The binder covers a patch of helices and loops, where exposed hydrophobic side chains lie among lysines and an arginine, on a 1-acyl-sn-glycerol-3-phosphate acyltransferase from Oscillospiraceae. All structures and outcomes here are computed, with no measured affinities behind them.

The target: MILRIVEFLVKVFCRVIFRIEISGMENIPDNGACMVCANHQSNWDPVILILFLKRKVHFMAKSELFENFFLNKLLTSEGVIPIKRGAADIKAIKSSMEVLKNGEVLGMFPTGTRTKQMNGADAKKGAALIASRTGANVVPIYINASYKPFSKIKINIGKCMDLTELKGKKLTPEELEVLSGDIYGEIKKLAGDTKNV

The starting binder, a 76-residue helical protein and our first working design: SENDYDAIEIAIFFVNQAGDNAAMYEDILRQLLELLEDKENRAILRRLIKKQKRLAKAGRPSHKKVVADLEAFADR

Structure prediction before any mutation:
Amino acid sequence: MILRIVEFLVKVFCRVIFRIEISGMENIPDNGACMVCANHQSNWDPVILILFLKRKVHFMAKSELFENFFLNKLLTSEGVIPIKRGAADIKAIKSSMEVLKNGEVLGMFPTGTRTKQMNGADAKKGAALIASRTGANVVPIYINASYKPFSKIKINIGKCMDLTELKGKKLTPEELEVLSGDIYGEIKKLAGDTKNV
Amino acid sequence: SENDYDAIEIAIFFVNQAGDNAAMYEDILRQLLELLEDKENRAILRRLIKKQKRLAKAGRPSHKKVVADLEAFADR
Repeated sequence: MILRIVEFLVKVFCRVIFRIEISGMENIPDNGACMVCANHQSNWDPVILILFLKRKVHFMAKSELFENFFLNKLLTSEGVIPIKRGAADIKAIKSSMEVLKNGEVLGMFPTGTRTKQMNGADAKKGAALIASRTGANVVPIYINASYKPFSKIKINIGKCMDLTELKGKKLTPEELEVLSGDIYGEIKKLAGDTKNV
Repeated sequence: SENDYDAIEIAIFFVNQAGDNAAMYEDILRQLLELLEDKENRAILRRLIKKQKRLAKAGRPSHKKVVADLEAFADR
């Protein structure tokens, strides 16, 4: 209850201090497993997506953040998956697949713009591996924001990539690289072409 | 320990993909060691080693090294 109040107050604060513009929200399925894949440039990126997307999105965050008592409570209540630094984090990948197996929404930043070390063993392959193993549809998102007071935050949500035919297929490393590049390319299209969403 | 089955299978997938990347290979094997503190996970690993042995017979020499290292970890 108190954490829901905190979430609401942060949402109101963001509405006051930022001009938030969202296009393409209809592209996120109302039900079922879904991966939202976005560019990453700020710690605010997952916060804005958690607050303003129509579905609860489970993101990953550095396990060090869970050591703080308040952050531990907040991150756990938002269903955030702890991830350790380094190469592949197998436990984090397992938890991510469980989110999708439960028909929920997983949020990932496959670009690794802030740091490649926040992604799993291979930033390009982690999202593709999870998507192909689960068959979850991928929704590309581009966030254009400086996060300066009174600045615009533009969230462009692209068309869903239907990956259901891949469910359970064991893609080769080369096929995973192609899929990862396709996801990356869809995010980049949203950066260059905001008119169509 | 159903969730751990997925974790161990994913670890084996990444070990098979490490190729000549020794740092990645070692890191993934260390994560397996953490999971093997649970006796059920050792049984899961031994079952998956059987599967990996069939791949080694049908495939590349690198699968034989993976099988040997996984067996060593299962015995810890």

Round one mutates binder Asp4 to Gln and Asp6 to Trp, which form salt bridges with target Lys94 and Lys101, respectively. Does this tend to improve or spoil predicted binding? It tends to spoil it, and both are dropped. No reliable pose emerges, perhaps because two charges complementing the lysines are gone.

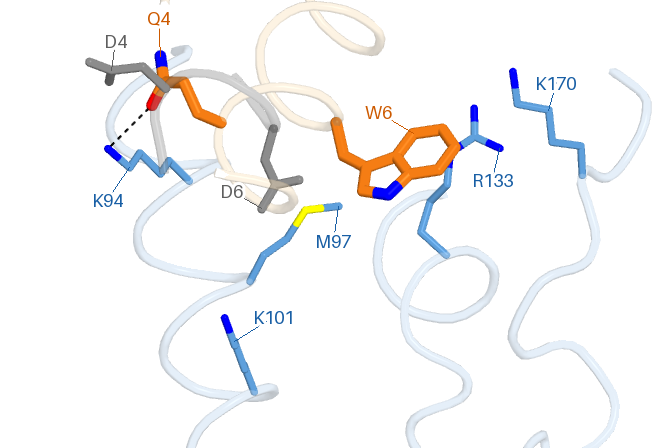
Asp4 to Gln and Asp6 to Trp near target Lys94 and Lys101, with old side chains gray, new ones orange and target residues blue. The close-ups each come from a single predicted structure, whose polar contacts are dashed; the text counts only contacts that most of the models share.

Round two changes Asp6, still paired with target Lys101, to Glu, and Ala11, resting on target Ile90, to Lys. Is the target expected to be bound less tightly? Yes, less tightly, so neither stays. The binder's placement becomes uncertain. Glu keeps the charge, but Lys may suit a hydrophobic neighbor poorly.

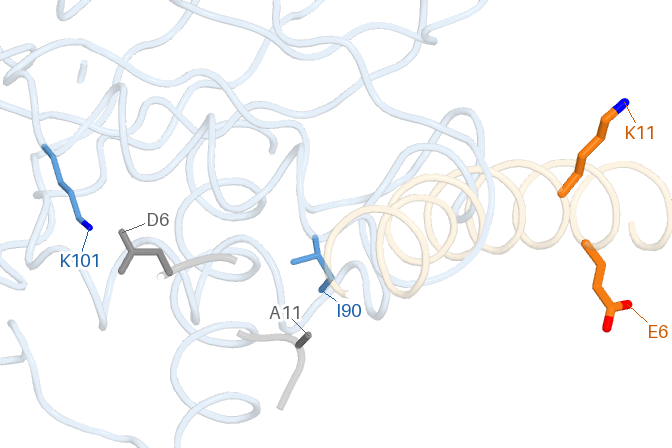
Asp6 to Glu and Ala11 to Lys, overlaid on the earlier pose by target Ile90 and Lys101.

Round three takes Glu9 to Tyr, Asn16 to Arg and Leu35 to Glu. Glu9 grazes target Arg133 and Lys170; the others make no lasting contact. Is predicted binding gained or reduced? Gained, greatly, and this becomes the working design.

Tyr9 lies against Arg133 and Lys170, Arg16 reaches target Pro173, and Glu35 meets target Lys91 and Lys94, forming a salt bridge and backbone hydrogen bond with the latter. Binder Asp4 loses its Lys94 bridge, while Asp6 adds one to Arg133. Broader coverage and charge pairing probably help, though no mutation can be credited alone.

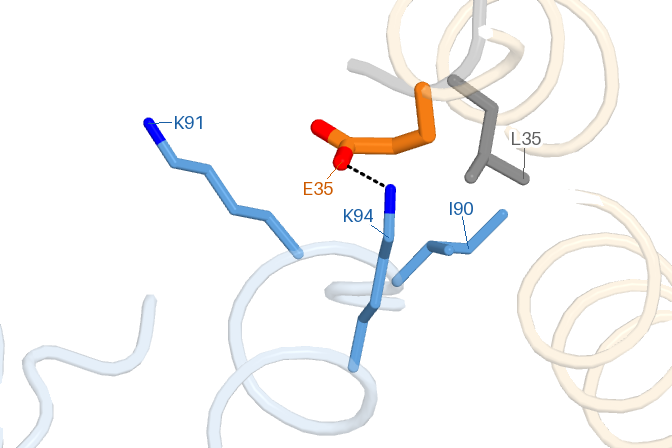
Leu35 to Glu by target Ile90, Lys91 and Lys94, with the old binder overlaid on the new pose.

In round four, Tyr9, lying against target Arg133 and Lys170, becomes Asp, and His63, with no stable contact, also becomes Asp. Is this harmful or helpful in the model? Very harmful, apparently, and it is discarded. Asp9 pairs with both positive residues, but the binder shifts and Asp6 loses both its bridges, which may outweigh the gain.

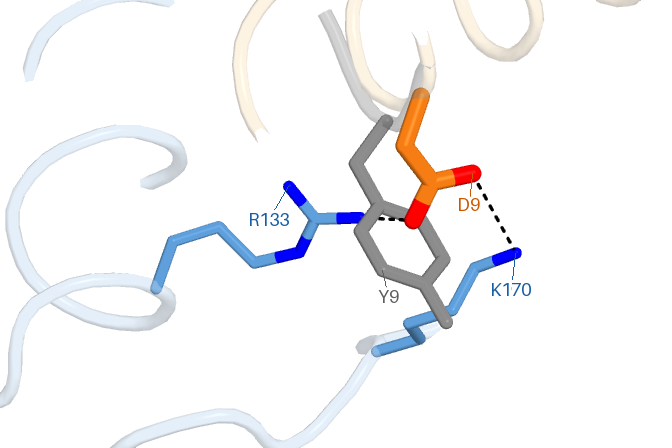
Tyr9 to Asp beside target Arg133 and Lys170.

Round five mutates Phe14 to Tyr, Leu70 to Ile and Ala74 to Met. Only Phe14 holds the target, at Ala88, Asp89, Ile90, Ile93 and Ala121. Is predicted binding worse or better? Neither; it is about unchanged, so the working design stands. Tyr14 hydrogen-bonds to the Asp89 backbone and Met74 reaches target Lys170, but Glu35 loses its backbone bond, possibly offsetting them.

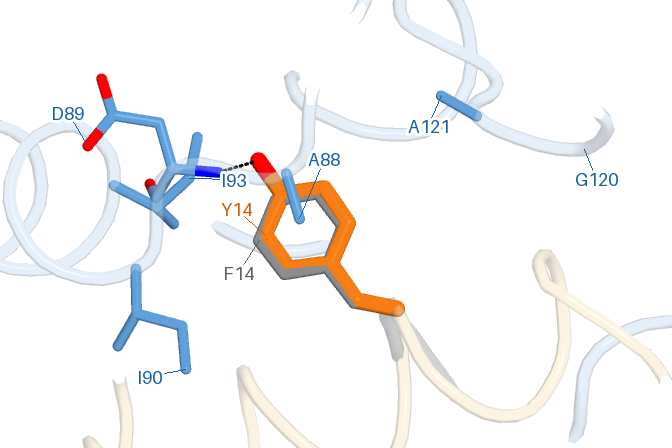
Phe14 to Tyr among target Ala88, Asp89, Ile90 and Ile93.

Round six changes Phe13 to Leu, Arg16 to Leu and Asp27 to Ile. Phe13 covers target Lys125, Gly126, Leu129 and Leu176, Arg16 touches Pro173, and Asp27 has no steady partner. In which direction does this push computed binding? Sharply downward, and none is kept. Leu16 still meets Pro173 and Ile27 brushes target Ala87, but Leu13 retains only Leu129 and Leu176. Thinner packing and two lost charges could each contribute.

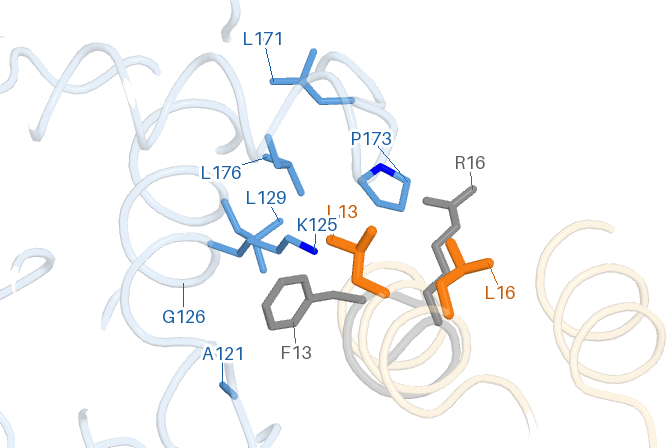
Phe13 to Leu and Arg16 to Leu near target Leu129, Pro173 and Leu176.

Round seven takes Glu2 to Ile, Ile10 to Phe and Gln31 to Met. Glu2 skims target Lys101, Ile10 nestles among Ile90, Ile93, Lys94 and Met97, and Gln31 hydrogen-bonds to the backbone of Ala88 and Ile90. Do these tend to improve or spoil modelled binding? They spoil it badly and are dropped. No dependable pose remains. Phe may crowd its site, and Met cannot reproduce the amide's hydrogen bonds.

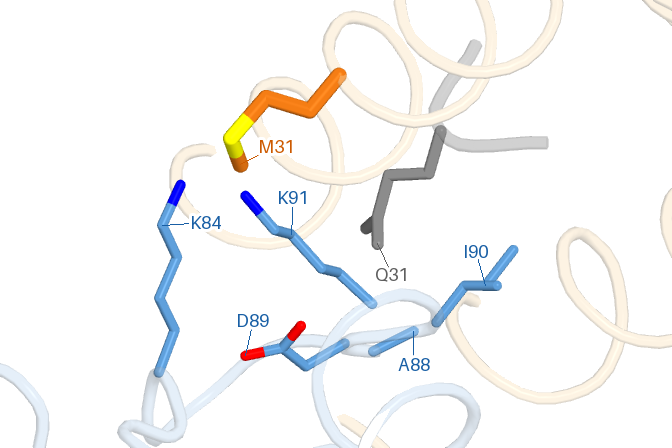
Gln31 to Met, overlaid on the earlier pose by target Ala88 and Ile90.

Round eight turns Glu2, Ile10 and Glu35 each to Lys. They sit, respectively, near target Lys101, against Ile90 and Ile93, and paired with Lys94. Is the target predicted to be bound less tightly? Yes, far less, so all are rejected. The binder finds no convincing position, plausibly because positive charges now face lysines and intrude on a hydrophobic patch.

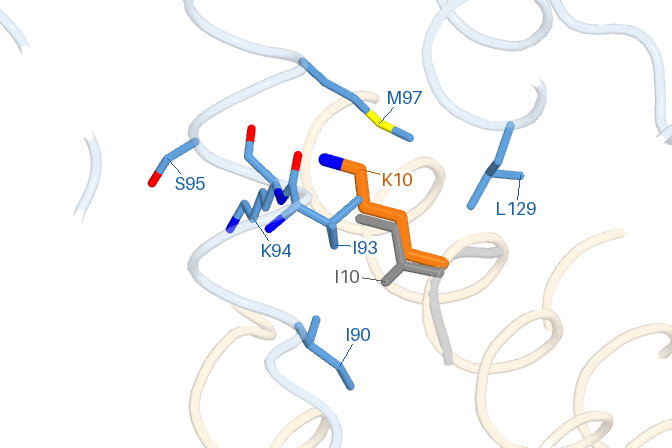
Ile10 to Lys, overlaid on the earlier pose among target Ile90, Ile93, Lys94 and Met97.

Round nine combines Tyr9 to Asp, Phe13 to Met and Phe14 to Tyr. The old rings lie on target Arg133, Leu129 and Ile90, respectively, among other neighbors. Is computed binding gained or reduced? Neither; it is roughly unchanged, and nothing carries forward. Asp9 bridges to Arg133, Met13 touches Gly126 and Leu129, and Tyr14 bonds to the Asp89 backbone. Gains may balance losses, so Asp9 alone need not explain round four.

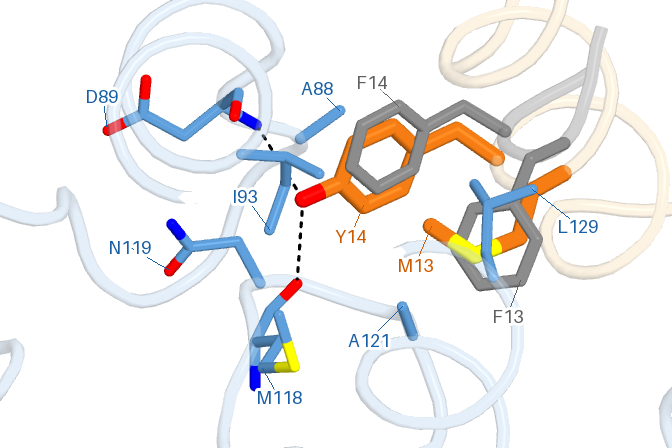
Phe13 to Met and Phe14 to Tyr near target Asp89, Ile93 and Leu129.

In round ten, Ala18, without a regular contact, becomes Val, and Glu35, paired with target Lys94, becomes Asp. Is that predicted to be harmful or helpful? Very harmful, apparently, and both are abandoned. The pose becomes unreliable. Asp may be too short for the lysine, or branched Val may disturb the first helix.

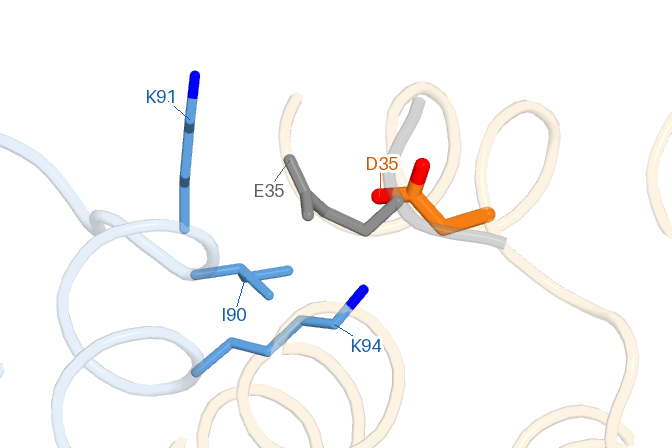
Glu35 to Asp, overlaid on the earlier pose by target Lys91 and Lys94.

Round eleven mutates Ala11, just brushing target Ile90, to Gln, and Phe14, set against Ala88, Ile90 and Ile93, to Met. Is modelled binding worse or better? Much worse, so neither stays. No trustworthy pose appears. Flexible Met may replace the ring poorly, and Gln may need more room than Ala.

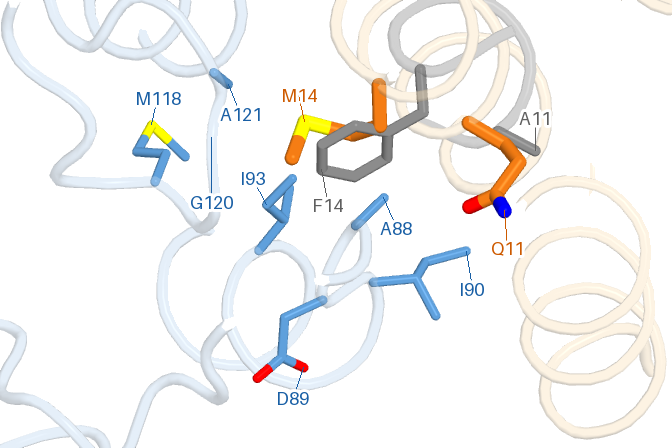
Ala11 to Gln and Phe14 to Met near target Ala88, Ile90 and Ile93.

Round twelve changes Phe14, in that same site, to Tyr, and Tyr25, with no lasting target contact, to Leu. In which direction does this push predicted binding? Upward, giving a new working design. Tyr14 bonds to the target's Asp89 backbone and touches Asn119 instead of Ala121, while Leu25 still has no steady partner. The bond may help, but Tyr14 brought no net gain in earlier combinations, so Leu25 could matter through the binder's fold.

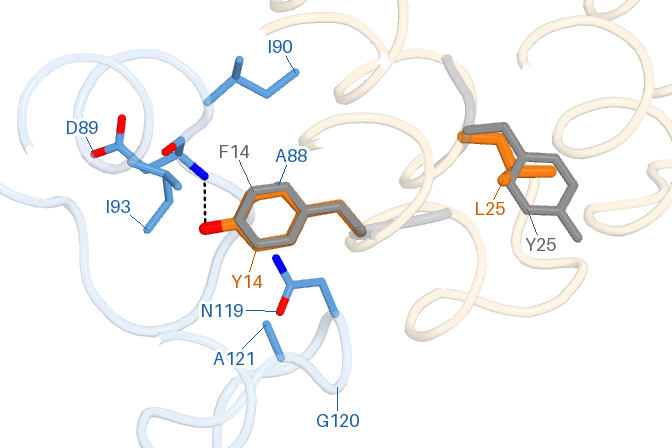
Phe14 to Tyr and Tyr25 to Leu, with target Asp89, Ile90 and Asn119.

Round thirteen takes Tyr9, against target Arg133 and Lys170, to Met, and Ala11, grazing Ile90, to Leu. Do these tend to improve or spoil computed binding? They spoil it severely and are discarded. Met9 keeps only Arg133, and Leu11 presses on Ile90. Losing the ring or crowding position 11 could be responsible.

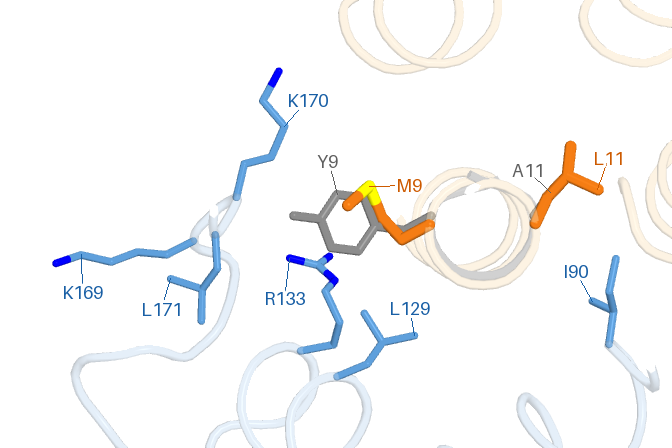
Tyr9 to Met and Ala11 to Leu near target Ile90, Arg133 and Lys170.

Round fourteen mutates Asn3 to His, Ala43 to Lys and Lys64 to Glu. Asn3 skims target Lys94 and Glu98; the others have no stable contact. Is the target expected to be bound less tightly? No, about equally tightly, and the working design stands. His3 hydrogen-bonds to Glu98, a bond perhaps too exposed to add much.

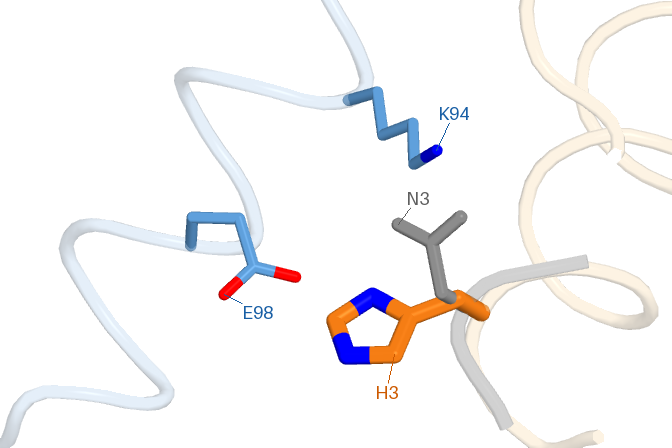
Asn3 to His beside target Lys94 and Glu98.

Round fifteen pairs Asn3 to His, from the same light contacts, with Leu45 to Val, which starts without a steady partner. Is predicted binding gained or reduced? Neither, so these are left behind. His3 again bonds to target Glu98, and binder Glu2 pairs with Lys101, suggesting that contacts at this edge count for little.

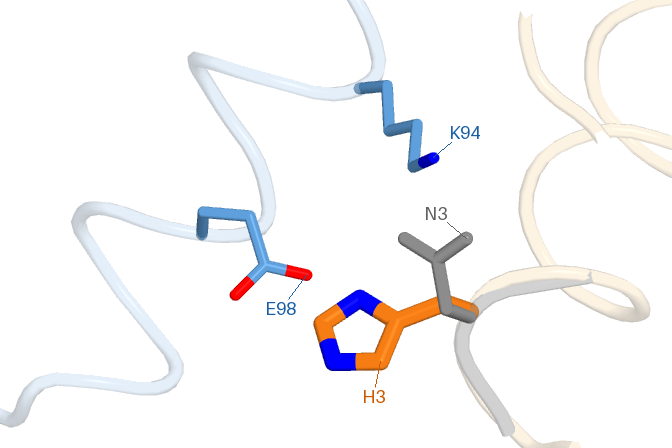
The Asn3 to His mutation, with target Lys94 and Glu98.

The best design comes from round twelve and is predicted to bind far better than the start. It carries Glu9 to Tyr, Phe14 to Tyr, Asn16 to Arg, Tyr25 to Leu and Leu35 to Glu: SENDYDAIYIAIFYVRQAGDNAAMLEDILRQLLEELEDKENRAILRRLIKKQKRLAKAGRPSHKKVVADLEAFADR

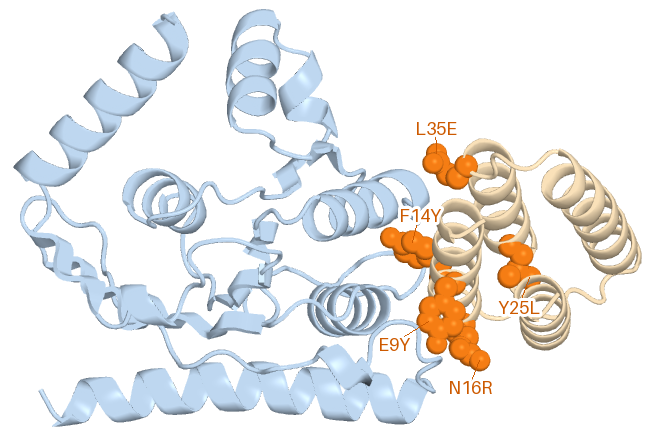
The final complex, target pale blue and binder pale orange, with changed side chains as orange spheres.

The predictions favor a hydrophobic center: binder Ile10 against target Ile90, Ile93 and Met97, Phe13 on Leu129, and an aromatic ring at 14, where Tyr also bonds to the Asp89 backbone. Around it, they favor binder Asp6 between Lys101 and Arg133, Glu35 reaching Lys94, and Gln31 bonding to the Ala88 and Ile90 backbone. Binder Tyr9 on Arg133 and Lys170, Arg16 on Pro173 and Asp75 paired with Lys170 complete the rim.

They disfavor lysines facing this positive surface, anything larger than Ala at 11, replacing Ile10, and shortening Glu35. Because every round combined mutations, each preference remains an inference.